A minibinder against a SWIM-type domain, one substitution at a time

The target was a SWIM-type domain-containing protein, and the sequence used may be only one domain of it. The binder was a 90-residue minibinder.

Target sequence: MQEKLKKAKKLVREGKVKIDLISRARIYFQVEGESEVHTVILDRERNRWSCDCAYFALKEKECSHILAAKIFLKKNLRK

Starting binder sequence: NKKAELLRARAMARIVLGRAARLLRFQREDIEKGGDAEEIIRNMKNIMVRHFRRIGNKKISQEVIDELRKIAGKDKNMLRLLDAVEKELN

Here is the predicted structure of the unmutated complex.
């Protein structure tokens, strides 16, 4: 848990989280991983997060990429 | 070794097909809900191209595009997106 949070904070600090597209239904993020850039999606209508990484595909639980996108979004909401 | 590289590319292609099929559906829904079709298609093209480049094999990438065209059917905005992806990959 703490290791996942540390990874997510690092991703945000290093500028590895960006928004690709905001639509009425979804926000699409790119999150730079170690070997590839992942797509993280917030389904705004259901308030559900997903990521295309292997961890999320296997466990369907919050990965460090999703957590990074959440942190990024919270920081940008205060603007 | 060529055989291992081909197997890796085909495995990646199955993953990319799933990711892209979902993005096609999401793009259609986003446009139907009043979004700017040109903006949505442009940004979704960039996302999809990033995934396609992971395949690392042009013939296999084209096979995935051809399969996605079957999914798109006659949907004009899905076909526009696939055309844009195909153009940038070639």
């Amino acid at each position: 848990m703490q290791e996942k949070l540390k990874k997510a904070k690092k991703l945000v600090r290093e500028g590895k989280v960006k928004i690709d597209l905001i639509s009425r239904a979804r926000i699409y993020f790119q999150v730079e991983g170690e070997s590839e850039v992942h797509t993280v999606i917030l389904d705004r209508e259901r308030n559900r997060w997903s990521c295309d990484c292997a961890y999320f595909a296997l466990k369907e639980k919050e990965c460090s990429h999703i957590l990074a996108a959440k942190i990024f979004l919270k920081k940008n909401l205060r603007k | 070794n060529k055989k291992a590289e081909l197997l890796r590319a085909r495995a990646m292609a199955r993953i990319v097909l799933g990711r892209a099929a979902r993005l096609l559906r999401f793009q259609r829904e986003d446009i139907e809900k009043g979004g700017d079709a040109e903006e949505i298609i442009r940004n979704m093209k960039n996302i999809m191209v990033r995934h396609f480049r992971r395949i690392g094999n042009k013939k296999i990438s084209q096979e995935v595009i051809d399969e996605l065209r079957k999914i798109a059917g006659k949907d004009k905005n899905m076909l526009r997106l696939l055309d844009a992806v195909e153009k940038e990959l070639n």

Structures and outcomes alike were computed, not measured: each change in binding reflects how a structure prediction model scored that variant's interface, and whether any of these designs really binds is unknown.

The first variant carried R to E at position 54 of the binder. Versus the starting design, which served as the template, it was predicted to bind about equally well. R54, on helix 2, had formed a salt bridge with the target's E36, packed against it, and hydrogen-bonded through its side chain to the backbone of S35. E54 instead put a negative charge close to E36. That should have cost something, and the contacts do not explain why the prediction barely moved. The template stayed as it was.

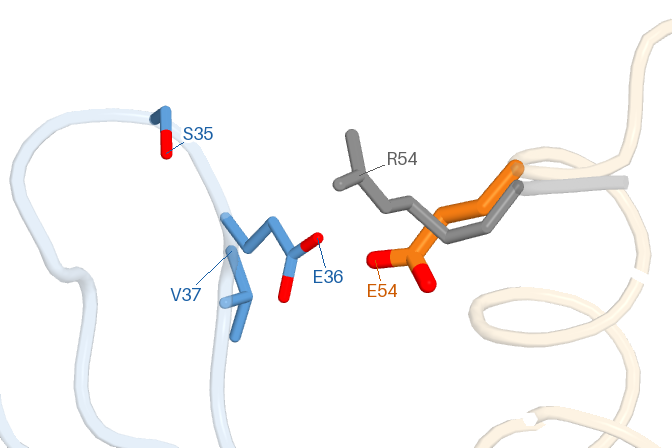
R to E at position 54, near target residues S35, E36 and V37; the old side chain is gray, the new one orange and the target blue. Only one of the repeated predictions is pictured each time, with dashes for its possible hydrogen bonds; the text goes by what most predictions agree on, which may be fewer bonds.

The next variant carried R to K at position 19. The model suggested that this substitution left affinity for the target far lower than before. On helix 1, R19 had made salt bridges with the target's E36 and D52, packed on D52, and hydrogen-bonded to its backbone. K19 kept both salt bridges and the packing but lost that hydrogen bond. Lysine carries the same charge with fewer hydrogen-bonding groups, which may account for part of the drop. R19 was retained.

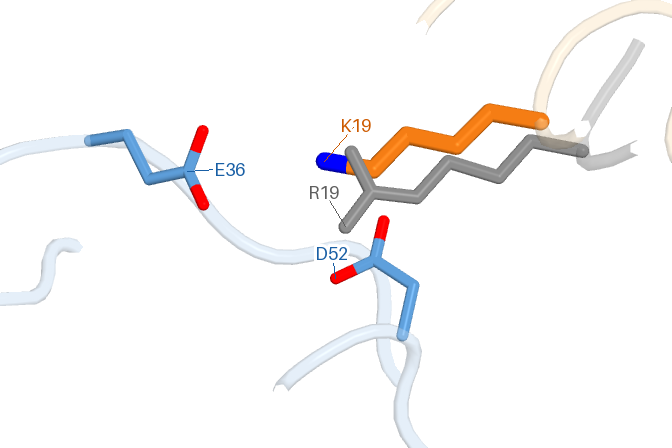
R to K at position 19, with target residues E36 and D52.

Next came E to L at position 29, also on helix 1. Relative to the template, this variant was expected to bind worse. E29 had formed a salt bridge with the target's R26; L29 made only a marginal contact there. Leucine has no charge to offer an arginine, so the lost charge pair is a likely reason. Binder residue I47 also lost its packing on Y28 of the target, which may have contributed. E29 was kept.

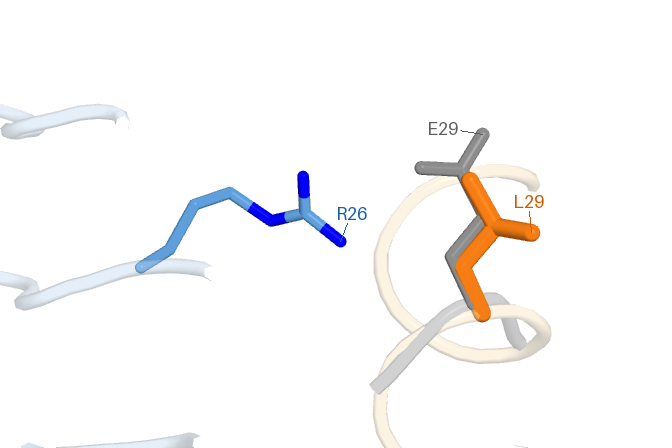
E to L at position 29, with target residue R26.

Position 19 was then changed from R to N. Versus the template, this variant was predicted to bind about equally well. N19 is shorter and uncharged, and it held no lasting contact with the target, so the salt bridges to E36 and D52 were gone. Elsewhere, the binder's L23 and F26 lost packing on Y28, while E39 gained packing on L21 and H51 on D52. These gains may have offset the losses, but the contacts do not settle it, especially as the milder change to K had scored far lower. R19 stayed.

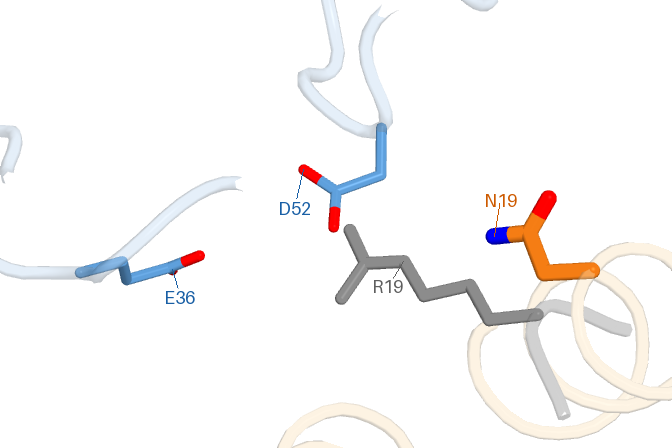
R to N at position 19, with target residues E36 and D52.

The following variant carried H to K at position 51. The model suggested that this substitution left affinity for the target higher than before. H51, on helix 2, had hydrogen-bonded to the target's T39 and D52. K51 kept the hydrogen bond to T39 and formed a salt bridge with D52. A positively charged lysine suits an aspartate, which plausibly explains the gain. This substitution was carried forward, and the design with K51 became the template.

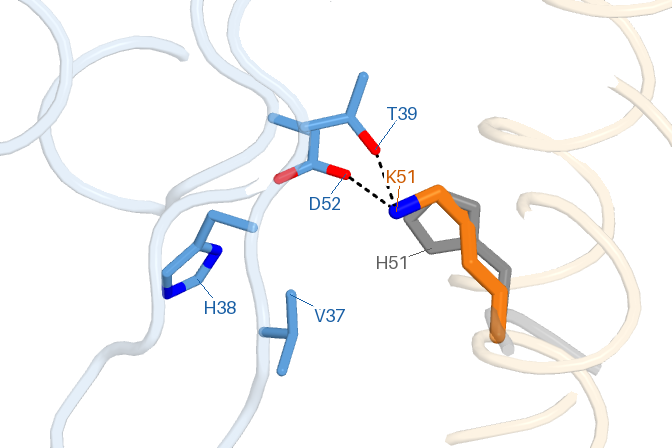
H to K at position 51, with target residues V37, H38, T39 and D52.

With K51 in place, R to N at position 19 was tried again. Relative to the new template, this variant was expected to bind worse. R19 had again held E36 and D52 through salt bridges, with a hydrogen bond to the backbone of D52; N19 only grazed D52. The binder's K33 also lost its packing on E45, and R54 its hydrogen bond to the backbone of S35. The loss of positive charge beside two acids is a reasonable explanation, though the same substitution had made little difference with H51 present. R19 remained.

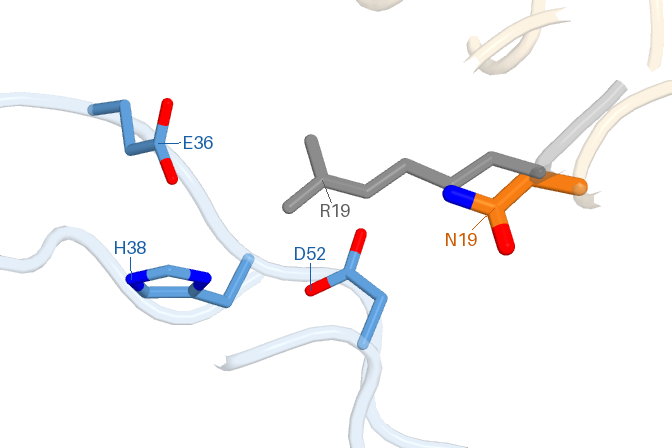
R to N at position 19 in the K51 design, with target residues E36, H38 and D52.

The next variant carried I to T at position 40. Versus the template, it was predicted to bind worse. I40, on helix 2, had packed on the target's L21, and T40 scarcely reached it. Threonine is smaller and more polar than isoleucine, so it probably covered the leucine less well. I40 was kept.

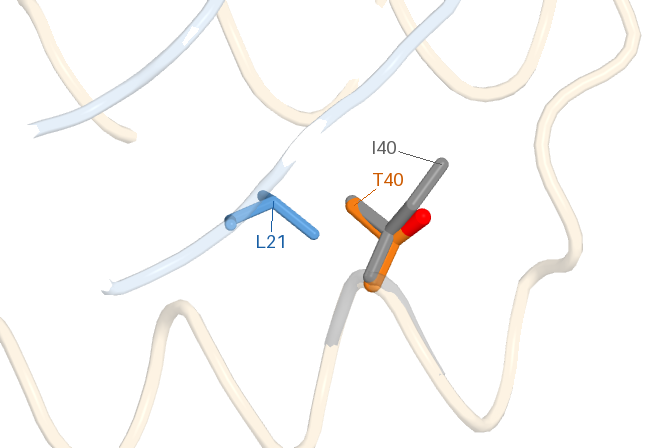
I to T at position 40, with target residue L21.

Then D was changed to K at position 30. The model suggested that this substitution left affinity for the target far lower than before. On helix 1, D30 had hydrogen-bonded to S23 and Y28 of the target, packed on S23, and formed a salt bridge with R26. For K30 the model gave no placement reliable enough to read contacts from. Still, reversing the charge would set lysine against arginine, a likely source of repulsion. D30 was kept.

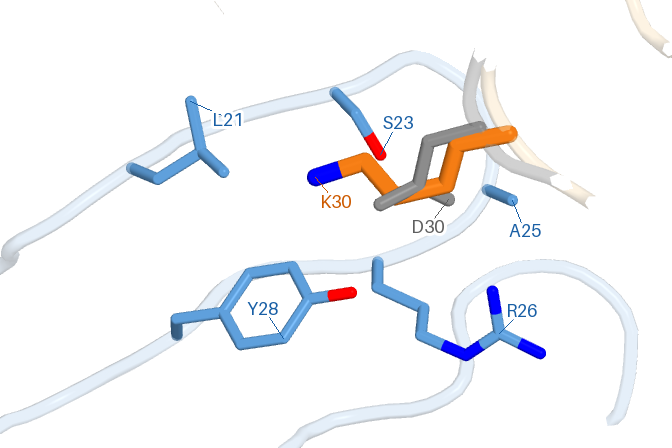
D to K at position 30, with the variant laid onto the earlier design's pose, near target residues L21, S23, A25, R26 and Y28.

The next variant carried L to I at position 23. Relative to the template, it was expected to bind worse. L23, on helix 1, had packed on the target's Y28, whereas I23 made no lasting contact. The two side chains are equally greasy but differently branched, so shape may matter here. Other contacts shifted too: I47 lost its packing on Y28, while E39 and M44 gained packing on L21. The cause is therefore not isolated. L23 was retained.

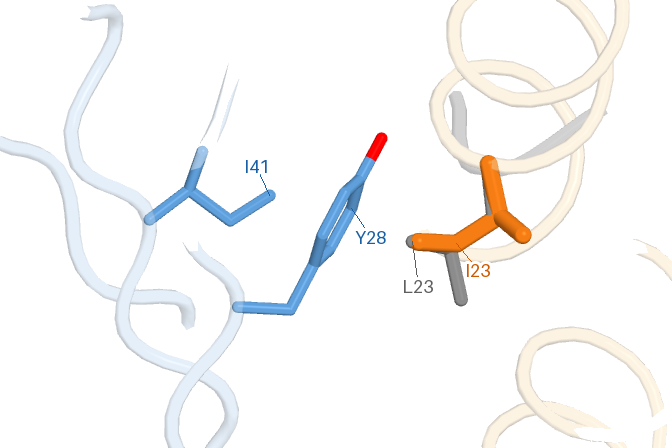
L to I at position 23, with target residues Y28 and I41.

Position 30 was revisited with D to F. Versus the template, this variant was predicted to bind far worse. The acid's salt bridge with R26 and hydrogen bonds to S23 and Y28 had no counterpart that could be trusted, because the model again produced no dependable placement. Phenylalanine has neither charge nor polar side-chain groups, so it could not have replaced those interactions. D30 stayed.

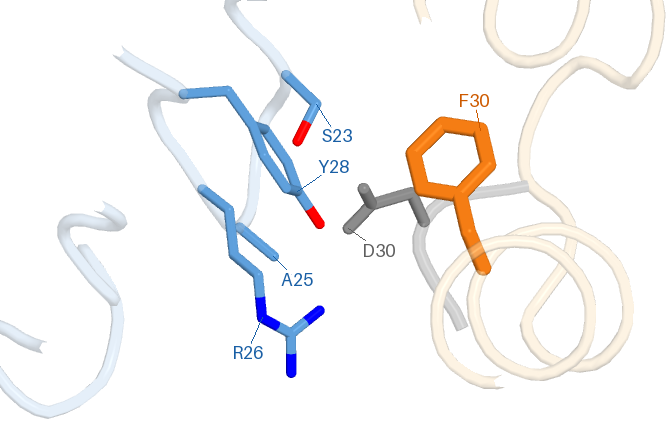
D to F at position 30, with target residues S23, A25, R26 and Y28.

The following variant carried K to Q at position 51, the residue introduced earlier. The model suggested that this substitution left affinity for the target lower than before. Q51 hydrogen-bonded to D52 but gave up the salt bridge there and the hydrogen bond to T39. Glutamine is polar but uncharged, so the missing charge is a plausible cause. Neighbors also rearranged: R54 gained a salt bridge with D52, while R19 lost its own with E36. K51 was kept.

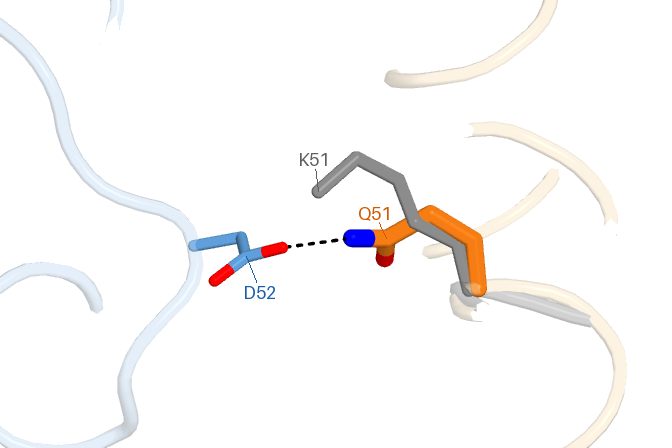
K to Q at position 51, with the old binder laid onto the new pose, near target residue D52.

Next, N was changed to F at position 43. Relative to the template, this variant was expected to bind far worse. N43, on helix 2, had packed on the target's L21. F43 packed on L21, D20 and Y28, so it touched more of the target locally. Meanwhile R19 lost its salt bridges with E36 and D52, and F26 its packing on Y28. The bulky ring may have shifted the binder at the expense of those contacts. N43 was retained.

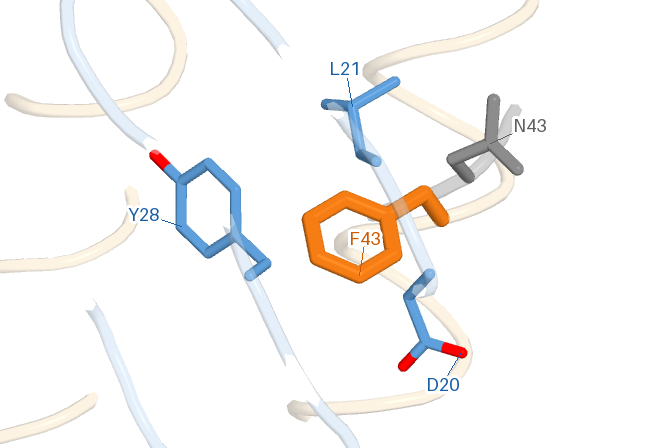
N to F at position 43, with target residues D20, L21 and Y28.

A second aromatic followed at the same place, N to Y at position 43. Versus the template, this variant was predicted to bind far worse. Y43 packed on D20, L21 and Y28, just as F43 had, and the same contacts from R19 and F26 disappeared. In addition, the binder's E29 came close to the target's E45, placing like charges together. Tyrosine's hydroxyl brought no evident rescue, which again points to size as the likely problem. N43 stayed.

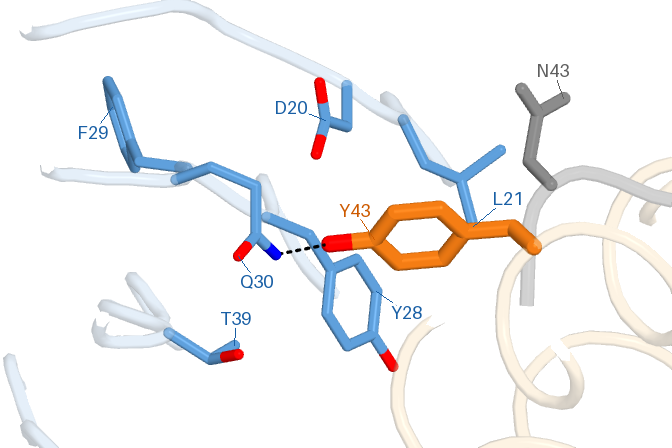
N to Y at position 43, with target residues D20, L21, Y28, F29, Q30 and T39.

R to E at position 54 was then repeated with K51 present. The model suggested that this substitution left affinity for the target about where it was. R54 had packed on E36 and hydrogen-bonded to the backbone of S35. E54 still packed on E36 despite the like charge, and its side chain hydrogen-bonded to the backbone of V37, as did that of K51. Those new hydrogen bonds may have balanced the repulsion. R54 was kept.

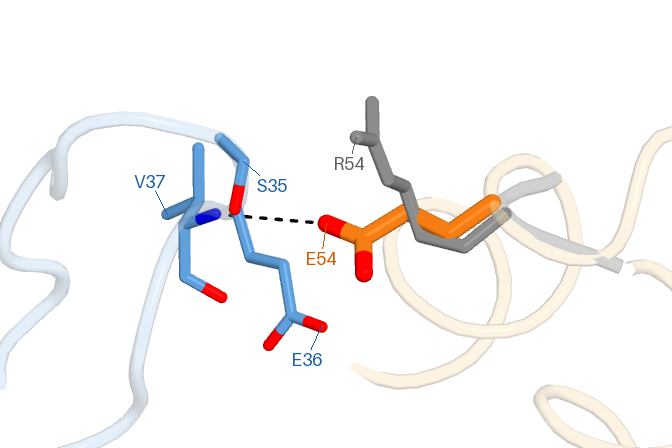
R to E at position 54 in the K51 design, with target residues S35, E36 and V37.

The next variant carried M to Q at position 44. Relative to the template, it was expected to bind worse. M44, on helix 2, had packed on the target's Y28. Q44 kept that packing and added a hydrogen bond to Y28, so the local contacts do not explain the drop. The losses lay elsewhere, in R19's salt bridges with E36 and D52 and F26's packing on Y28. M44 was retained.

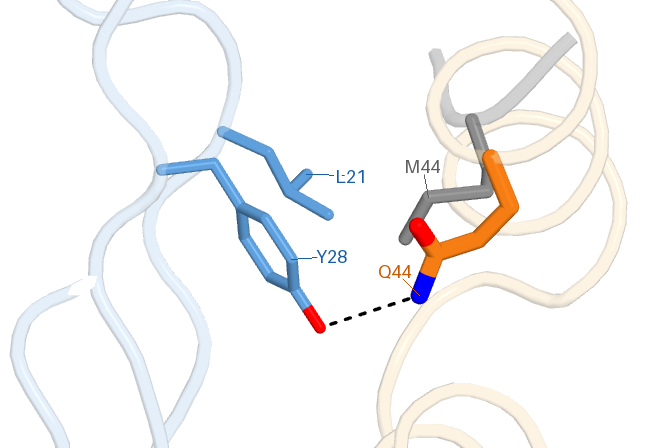
M to Q at position 44, with target residues L21 and Y28.

Then K was changed to F at position 33. Versus the template, this variant was predicted to bind far worse. K33, on helix 1, had packed on the target's E45 and formed a salt bridge with it. F33 packed on A25 instead. An uncharged ring cannot pair with a glutamate, which probably explains much of the loss, although I47 also lost its packing on Y28. K33 stayed.

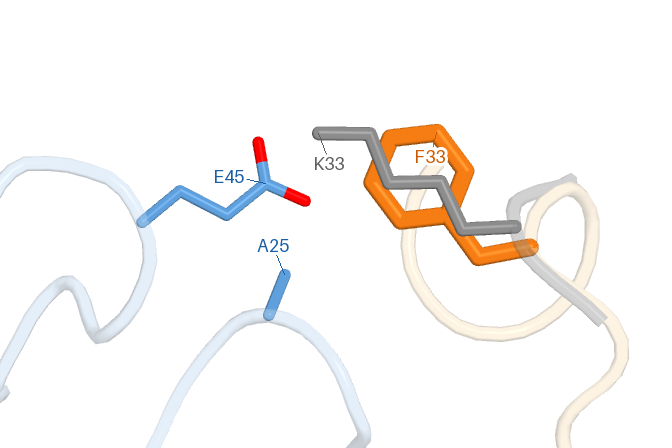
K to F at position 33, with target residues A25 and E45.

Position 30 was changed once more, from D to L. The model suggested that this substitution left affinity for the target far lower than before. L30 made only slight contact with I41 and S50, and the binder sat differently on the target. Like phenylalanine, leucine could not replace the acid's salt bridge with R26 or its hydrogen bonds. D30 was kept.

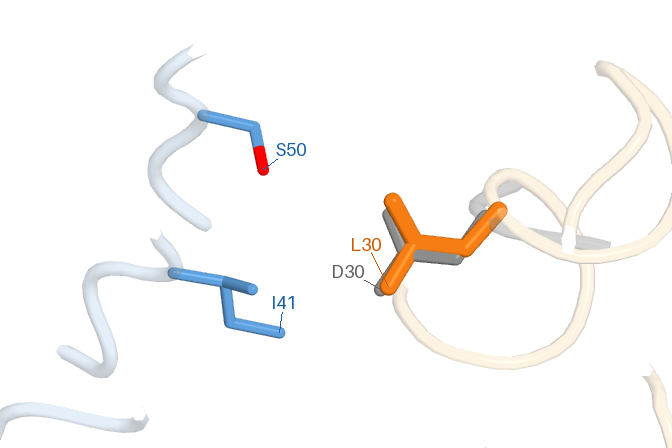
D to L at position 30, with the old binder laid onto the new pose, near target residues I41 and S50.

The next variant carried F to L at position 26. Relative to the template, it was expected to bind better. F26, on helix 1, had packed on the target's R26, Y28 and I41; L26 kept R26 and Y28 but lost I41. Leucine is smaller yet still hydrophobic, so it could preserve part of the packing, but the listed contacts do not explain the gain. This substitution was carried forward.

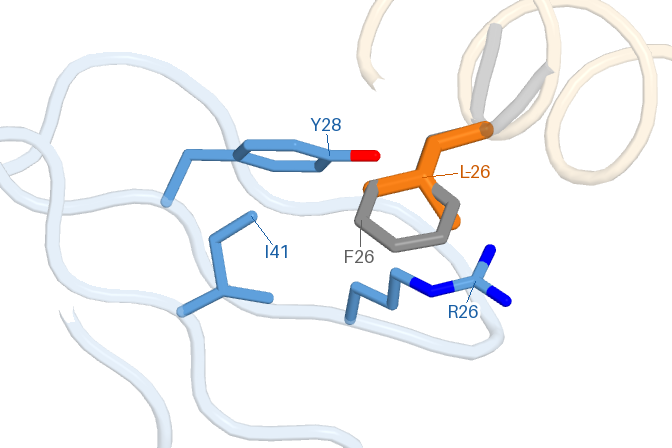
F to L at position 26, with target residues R26, Y28 and I41.

That was the last trial, and its design was the overall best. It combined H51K and F26L, and was predicted to bind better than the starting design, with a confidently modelled interface.

Final binder sequence: NKKAELLRARAMARIVLGRAARLLRLQREDIEKGGDAEEIIRNMKNIMVRKFRRIGNKKISQEVIDELRKIAGKDKNMLRLLDAVEKELN

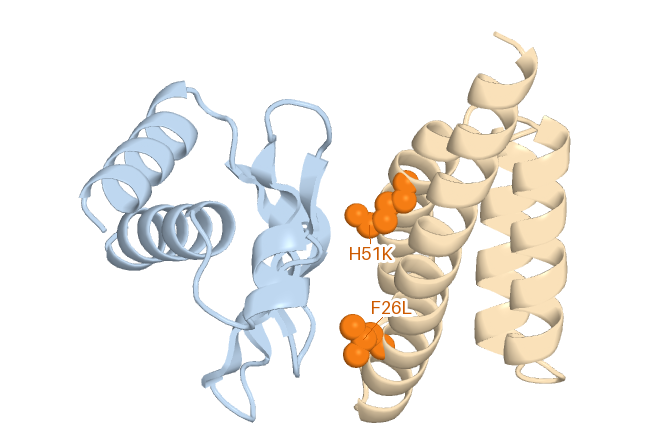
The whole final complex, with the target in pale blue, the binder in pale orange and the side chains that differ from the start as orange spheres.

Taken together, the predictions favored a binder that matched this target's charges. D30 faced R26, S23 and Y28, and all three replacements, whether basic or hydrophobic, scored far lower, so the acid was strongly favored there. E29 also paired with R26, and leucine was a poor substitute. Positive side chains were favored opposite the target's acids: K33 for E45, and K51 for D52. At position 19, arginine was the safest choice beside E36 and D52, though asparagine's cost depended on the template. Position 54 tolerated either charge.

Between these charged contacts, the predictions favored hydrophobic side chains of fitting size. I40 suited L21, L23 suited Y28, and leucine was preferred to phenylalanine at position 26. M44 outscored glutamine, although that variant's losses lay away from the substitution. At position 43, the modest N was favored over large aromatic rings, which gained local contacts while others vanished. The main things to avoid were removing the acid at position 30, replacing K33 with a hydrophobic ring, and crowding position 43.